# A nanobody against an HTH dtxR-type domain-containing protein

Target, an HTH dtxR-type domain-containing protein from Haloferacaceae: MGQLPRYLVAICELERCHGSPVPTGSVATELGRSPSTTTEMIQRLEDEGLVVYERYAGVSLTPEGERKAAELTHTFETLCTFCRDILQLEDYEAEAMRLTGSVSPVVADRLEATLLE

Starting nanobody, numbered sequentially along the chain: QLQLVESGGGLVQAGGSLRLSCTASGSVSRMGWFRQGPGKEREFVAYIGLFFGKKYYADSVKGRFTISRDNAKNTLYLQMNSLKSEDTAVYYCAAARPYSSEFDVWGKGTRVTVSS

Predicted starting complex, target first:
Amino acid sequence: MGQLPRYLVAICELERCHGSPVPTGSVATELGRSPSTTTEMIQRLEDEGLVVYERYAGVSLTPEGERKAAELTHTFETLCTFCRDILQLEDYEAEAMRLTGSVSPVVADRLEATLLE
Amino acid sequence: QLQLVESGGGLVQAGGSLRLSCTASGSVSRMGWFRQGPGKEREFVAYIGLFFGKKYYADSVKGRFTISRDNAKNTLYLQMNSLKSEDTAVYYCAAARPYSSEFDVWGKGTRVTVSS
């Protein structure tokens, strides 16, 4: 999974725990990144319309950001199931993480429909 | 239709332990535990993140409660140790459906009563 999507899903996870907006420091801590890198990535997500960034309050997902995060999550879950159940990999979560972002949601849906049912 | 069924609640003395279970009847993206004490608002207890494998806890339960998930059984657990009277509540399992960013499926709850 690429860097920008990792930030999007981290913000999504943190919203579930602590609500919105999510402090940027919490995002930085979650990903083990510097504050300046974290702010840069959040601004790129905002430029894409996926989050709203409020400098002293934090970051929250837009409806499109929520949809994209959910799509990435479903793809990851499908790939975890594939790597675990079909490929029988021990470190299947790490492999699914590498594949997420390279495997489109369309391909993941087809894998689920044809091999995991 | 997706359903969540909690079990494991009951009456326990302070200092005791209980293990809660929650089984989902279909695909869920994420799962967590919430609780509502008498006369209080529902509050977050614990959540297990799908990505990164990280476990999140409310400050009031850190070090005493352990969340875990068995993906093969589609079951979420909450091991509650060193229980206090303040932990008395109805405990709710919550889950997000695939493609949802919010907890939009809730169980009916399981009652935990901690006596002094």

Every verdict on binding here rests on predicted structures, so contacts and outcomes alike are computed rather than measured.

## Binder position 99 in CDR3

Q: Would the Y99P mutant be preferred over the starting nanobody for engaging the target?

A: Yes, it is predicted to bind better. The starting nanobody cannot be placed reliably on the target, whereas this mutant can. Binder P99 makes no lasting contact itself, so the benefit may come from stiffening the loop or removing an awkward ring. This mutant becomes the template, the best design so far, on which further substitutions are made.

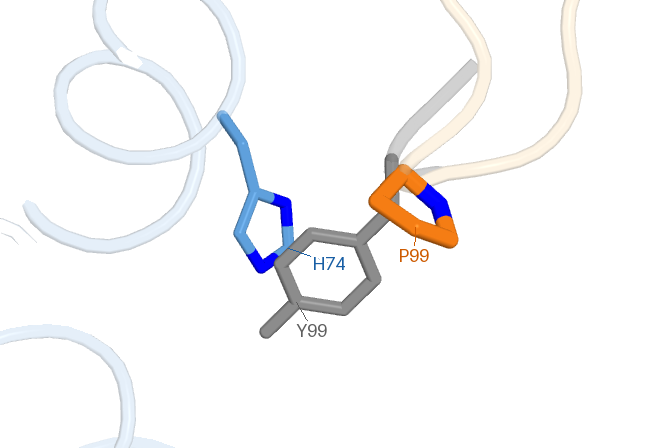
Y99P near target H74, with the old binder laid onto the new pose, the old side chain gray, the new one orange and target residues blue. These views use one predicted model apiece and draw its polar contacts as dashes; the text follows the consensus of the predictions, so the two can differ.

## CDR2 and its flanks

Q: Suppose L50W is introduced into the template. What happens to its binding?

A: It probably weakens greatly. Binder L50 lies against target T73, F76 and E77, and makes a backbone hydrogen bond to target E13. With tryptophan, no dependable binding mode emerges, which suggests that the double ring is too large for this helical surface.

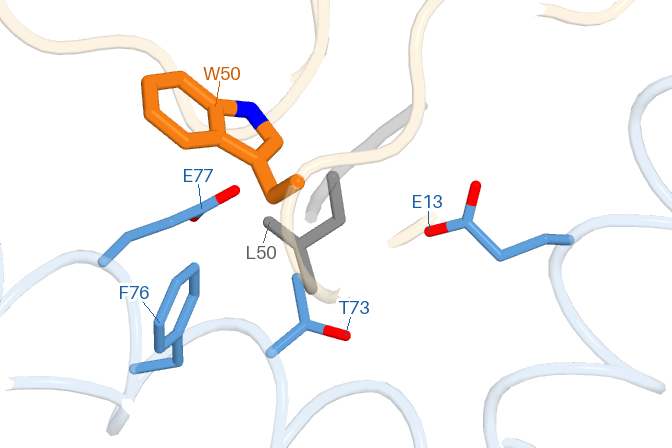
L50W with target E13, T73, F76 and E77.

Q: What does K54A do to affinity for the target?

A: It lowers predicted affinity sharply. Binder K54 only grazes target E30, yet with alanine the nanobody's placement becomes uncertain. So light a contact hardly explains the loss, though opposite charges can attract without close packing.

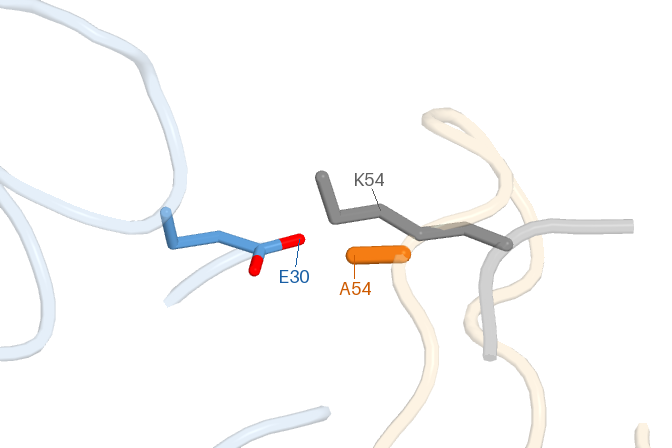
K54A with target E30.

Q: Would Y47K be favored over the template?

A: No, the template is expected to bind far better. Binder Y47 hydrogen-bonds to target E13 and rests on target E13 and C17. The lysine mutant finds no convincing fit. A positive charge might seem a good partner for glutamate, but apparently it cannot replace a flat ring tipped with a hydroxyl.

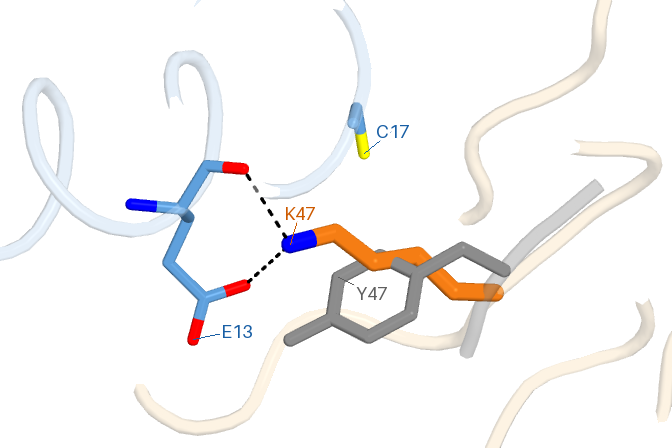
Y47K with target E13 and C17.

Q: Suppose the binder carries L50P. How does its binding respond?

A: It likely improves a great deal. Binder P50 gives up leucine's backbone hydrogen bond and its contact with target F76, and nestles against target E13, T73 and E77. Nearby, binder F51 gains contact with target T73, and binder K54 forms a salt bridge with target E30. A compact, rigid residue may hold the loop where its neighbors can engage. L50P joins the template.

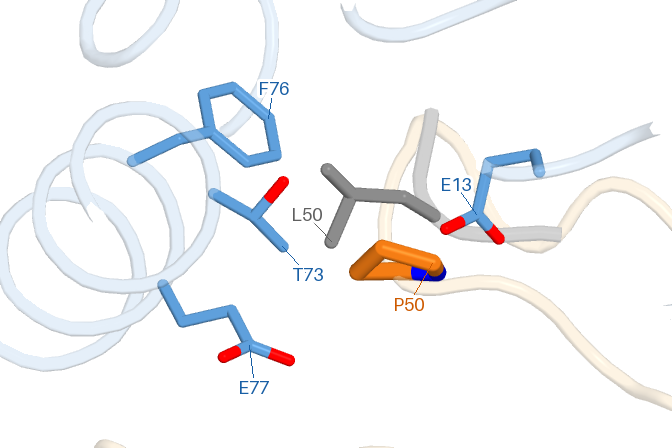
L50P with target E13, T73, F76 and E77.

## Around target E13, R16 and E66

Q: What do E102Y and F103L together do to affinity?

A: They raise it, by the prediction. Binder E102 sits near the like charge of target E66, whereas Y102 packs against that glutamate and hydrogen-bonds to it. Binder L103 leans on target R16, as F103 does. Elsewhere, binder R30 gains a hydrogen bond to target T73, and binder P98 leaves target H74. Relief of repulsion is a plausible reason, although the gain belongs to the pair. Both substitutions are carried forward.

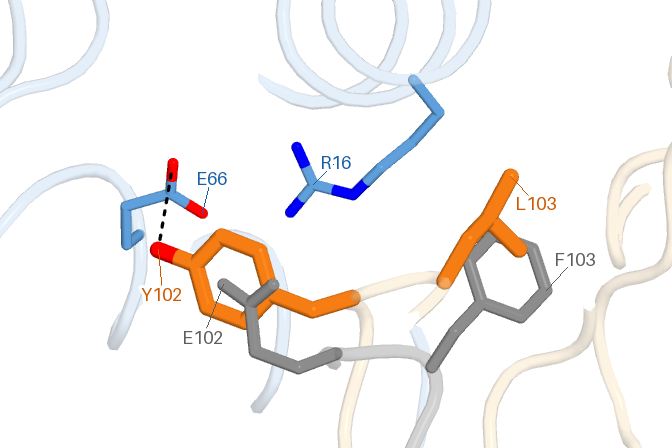
E102Y and F103L with target R16 and E66.

Q: Would a mutant with S29N and R30K, in CDR1, engage the target better than the template?

A: No, the template is predicted to bind much better. Binder S29 only brushes target E77, but binder R30 forms a salt bridge with target E13 and a hydrogen bond to target T73, despite lying near the positive target R16. The mutant has no reliable placement. Lysine keeps the charge but may lack arginine's reach and bonding geometry, and the asparagine could share the blame.

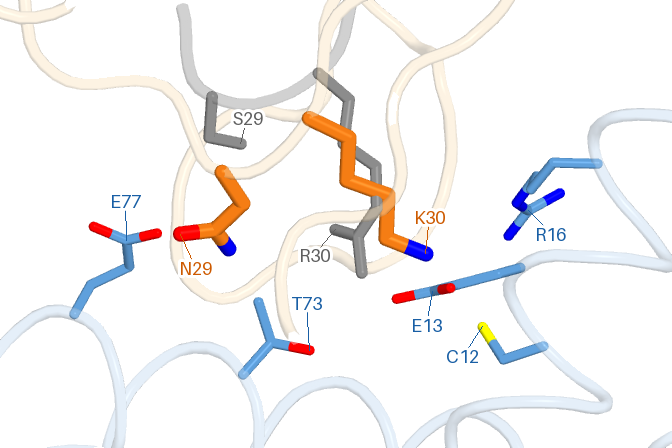
S29N and R30K with target C12, E13, R16, T73 and E77.

Q: Suppose Y47F is made. What becomes of binding?

A: It probably becomes much weaker. Binder Y47 now lies across target E13, R16 and C17, still hydrogen-bonded to E13. Phenylalanine removes only the hydroxyl, yet the complex becomes uncertain. Taken with Y47K, this suggests that the position needs both ring and hydroxyl.

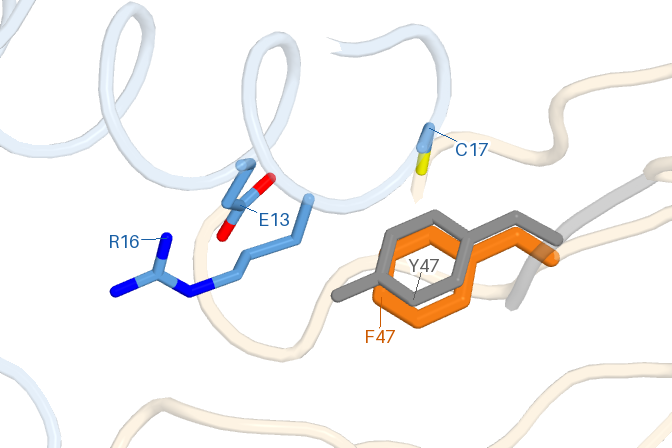
Y47F with target E13, R16 and C17.

Q: What does Y102E do to affinity?

A: It lowers computed affinity steeply. The tyrosine that packs and hydrogen-bonds with target E66 gives way to an acid, and no trustworthy pose remains, plausibly because the charges repel. Earlier templates do dock with binder E102 beside F103, so the cost may depend on the neighboring residue.

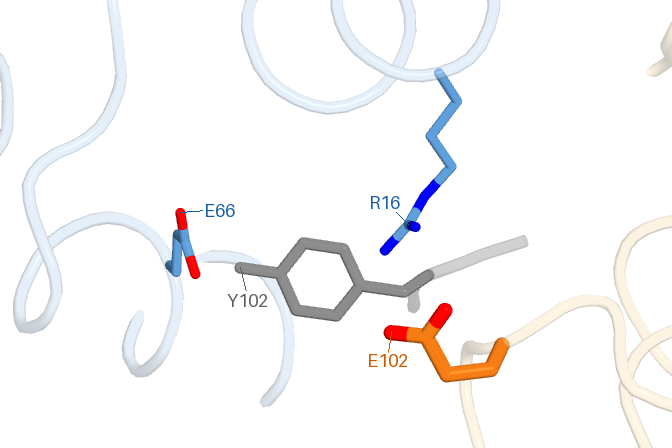
Y102E with target R16 and E66.

## Target E13 and the neighboring nonpolar patch

Q: Would F51N be preferred over the template?

A: No, modelled binding is far better for the template. Binder F51 packs among target V9, E13, T73, F76 and M97, a largely nonpolar patch on the helices. The asparagine mutant has no clear pose, presumably because a small polar amide cannot cover that surface.

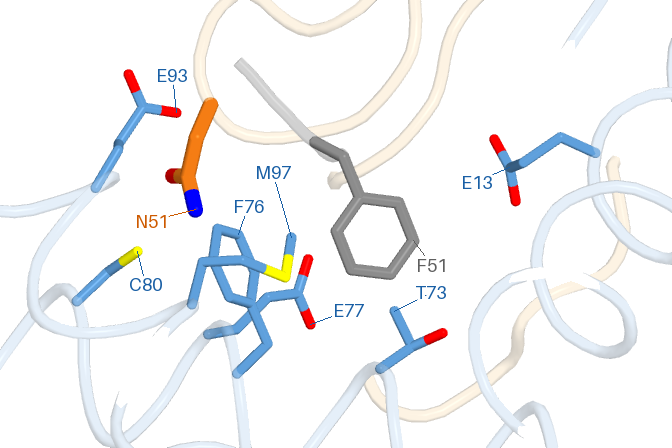
F51N laid onto the earlier design's pose, with target residues including E13, T73, F76 and M97.

Q: Suppose R30L enters the binder. What happens to binding?

A: It is expected to weaken severely. Binder L30 rests on target R16 without repulsion, but loses the salt bridge to target E13 and the hydrogen bond to target T73. Binder Y47 and F52 also lose their hydrogen bonds to target E13 and E93. New contacts, including one from binder Y56 to target E13, do not compensate. Arginine's bonds seem well worth the nearby like charge.

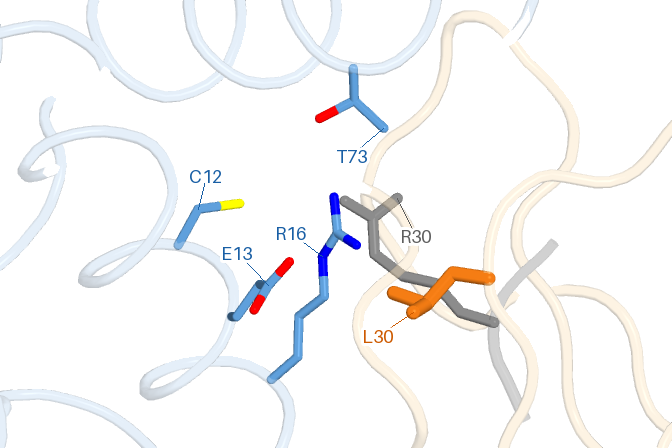
R30L with target C12, E13, R16 and T73.

Q: How does F51I affect affinity?

A: It lowers predicted affinity. Binder I51 keeps most of phenylalanine's partners and adds target M1 and L72, but leaves target E13. Binder F52 picks up target M1, R6 and V9 while losing its backbone hydrogen bond to target E93. The bonds from binder R30 and Y47 to target E13 vanish too. The branched side chain appears to shift the interface, trading polar anchors for packing.

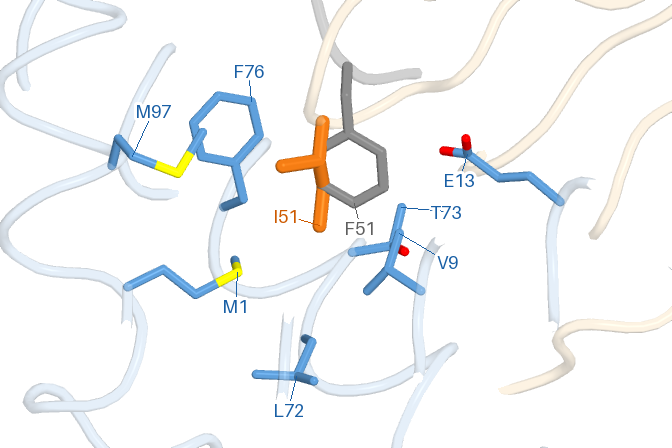
F51I with target M1, V9, E13, L72, T73, F76 and M97.

## Across CDR2 and CDR3

Q: Would P50N with Y56K be favored over the template?

A: No, the template is computed to bind far better. Binder P50 sits on target E13, T73 and E77, while binder Y56 covers target L14, C17 and E30 and hydrogen-bonds to E30. The double mutant cannot be placed with confidence. Lost loop rigidity, lost aromatic packing or both could be responsible.

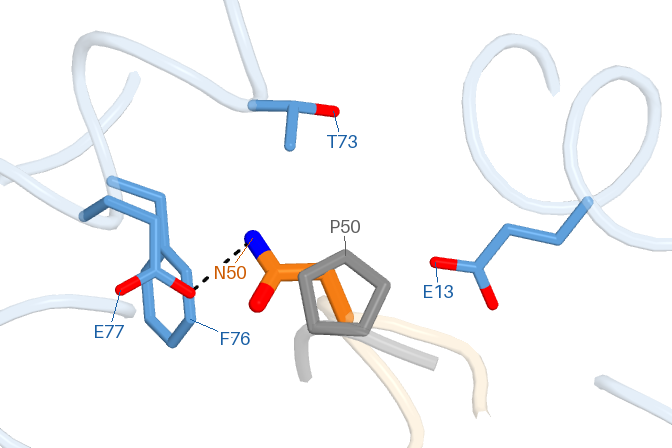
P50N with target E13, T73, F76 and E77.

Q: Suppose F51I and F52G are introduced together. How does binding change?

A: It probably falls a long way. Binder F52 packs against target E93, A94 and M97, beside the patch under binder F51. Without either ring, no credible complex emerges. Since F51I alone costs less, the glycine seems to add damage by removing packing or loosening the backbone.

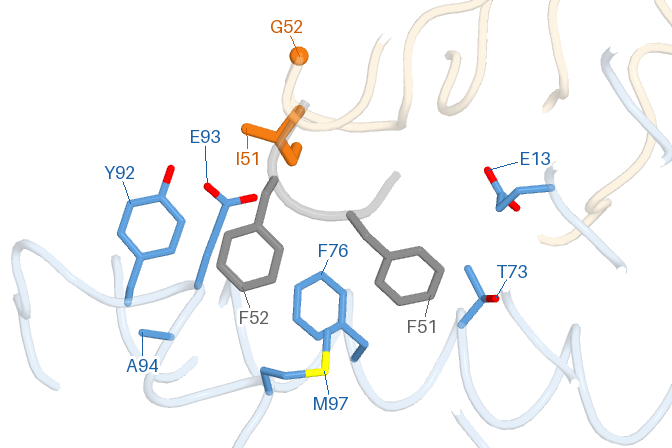
F51I and F52G laid onto the earlier design's pose, with target residues including F76, E93, A94 and M97.

Q: What does F51I paired with Y102V do to affinity?

A: It lowers expected affinity greatly. Binder I51 makes the same contacts as in the single mutant, and the hydrogen bonds from binder Y47 and F52 are again lost. Binder V102 merely skims target R16 and E66, with no hydroxyl to offer. The deeper loss suggests that tyrosine contributes more here than the absence of a negative charge.

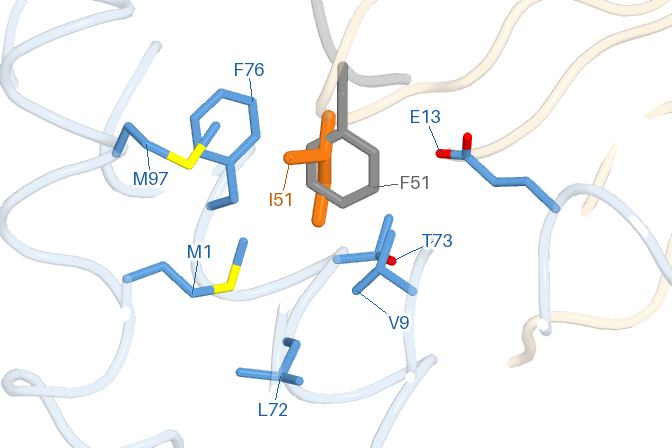
F51I with target M1, V9, E13, L72, T73, F76 and M97.

Q: Would P99A with L103W be preferred for engaging the target?

A: Yes, this mutant is predicted to bind better. Binder A99 meets target H74, where proline has no steady partner. Binder W103 keeps the packing on target R16 and adds a hydrogen bond to its backbone, something an indole can donate and a leucine side chain cannot. Binder S29 gains a hydrogen bond to target E77, and binder Y47 to the backbone of target E13, while binder R30 loses its bond to target T73. Neither substitution is tested alone, and both enter the template.

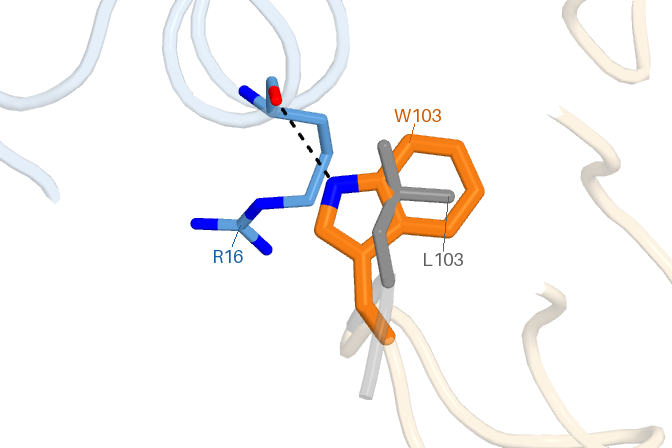
L103W with target R16.

## Binder positions 47 to 52

Q: Suppose G49A and F52Y are added. What happens to binding?

A: It probably weakens. Binder A49, like glycine, scarcely reaches target E13. Binder Y52 stays on target E93 and M97, but loses target A94 and the backbone hydrogen bond to E93. Binder P50 and F51 come away from target E13, although binder F44 gains target H18. Either the added methyl or the added hydroxyl may nudge the loop aside.

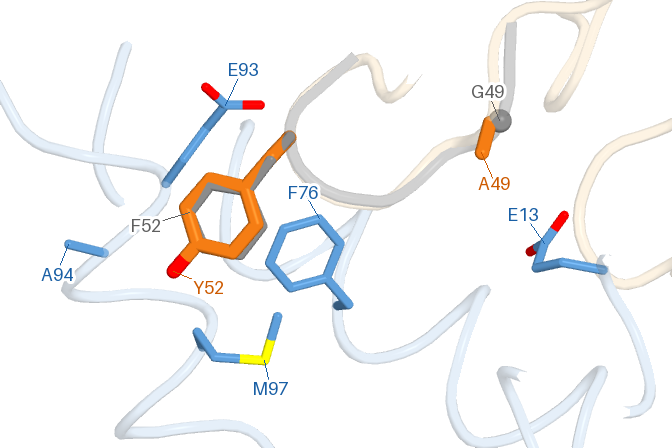
G49A and F52Y with target E13, F76, E93, A94 and M97.

Q: What do G49K and F52V do to affinity?

A: They lower modelled affinity sharply. Binder K49 hardly touches target E13 and forms no salt bridge. Binder V52 keeps the backbone hydrogen bond to target E93, but exchanges packing on target E93, A94 and M97 for target F76. Despite gains elsewhere, binder Y47 loses some of its hold on target E13 and R16, and binder P50 leaves E13. Valine may be too small, though its effect cannot be separated from lysine's.

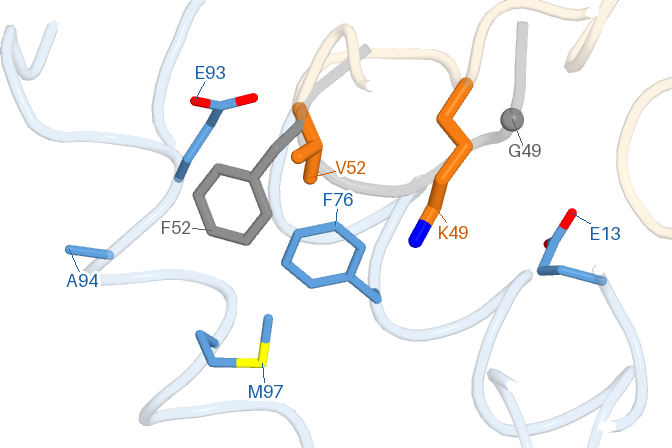
G49K and F52V with target E13, F76, E93, A94 and M97.

Q: Would Y47I with P50L be favored over the template?

A: No, the template is expected to bind much better. Binder Y47 hydrogen-bonds to both the side chain and backbone of target E13, and binder P50 packs on that same residue. The mutant has no dependable pose. Isoleucine lacks the ring and hydroxyl, and leucine reverses an earlier gain, so both probably contribute.

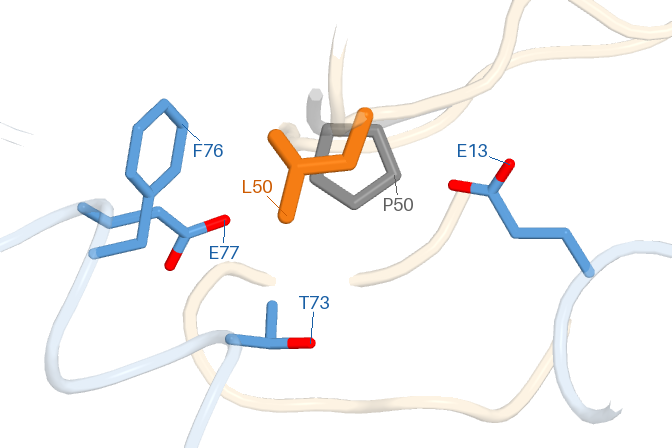
P50L with target E13, T73, F76 and E77.

## The whole interface

The best design carries L50P, Y99A, E102Y and F103W relative to the start, and is predicted to bind far better, with a confidently modelled interface.

Final nanobody: QLQLVESGGGLVQAGGSLRLSCTASGSVSRMGWFRQGPGKEREFVAYIGPFFGKKYYADSVKGRFTISRDNAKNTLYLQMNSLKSEDTAVYYCAAARPASSYWDVWGKGTRVTVSS

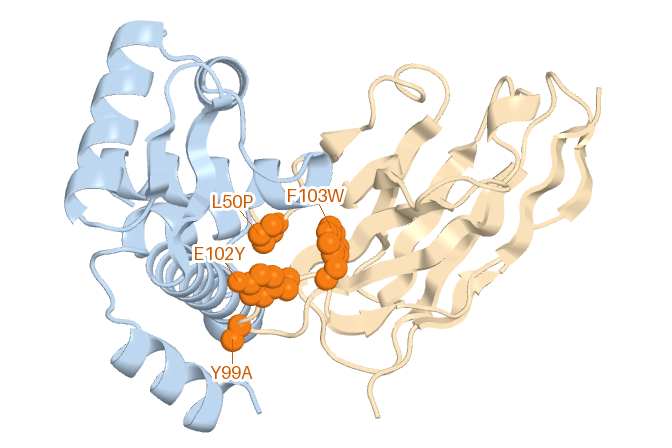
The final complex, with the target pale blue, the binder pale orange and side chains that differ from the start as orange spheres.

The predictions favor a binder that surrounds target E13, with arginine at 30 for a salt bridge, tyrosine at 47 for hydrogen bonds and a compact proline at 50. They favor phenylalanines at 51 and 52 over the surface around target F76 and M97, with binder K54 and Y56 engaging target E30. In CDR3, the preferred combination is alanine at 99 against target H74, tyrosine at 102 against target E66 and tryptophan at 103 against target R16.

They disfavor bulk at binder position 50, smaller side chains at 51 and 52, and an acid facing target E66. Even conservative substitutions fare poorly in the predictions when they cost the polar bonds to target E13.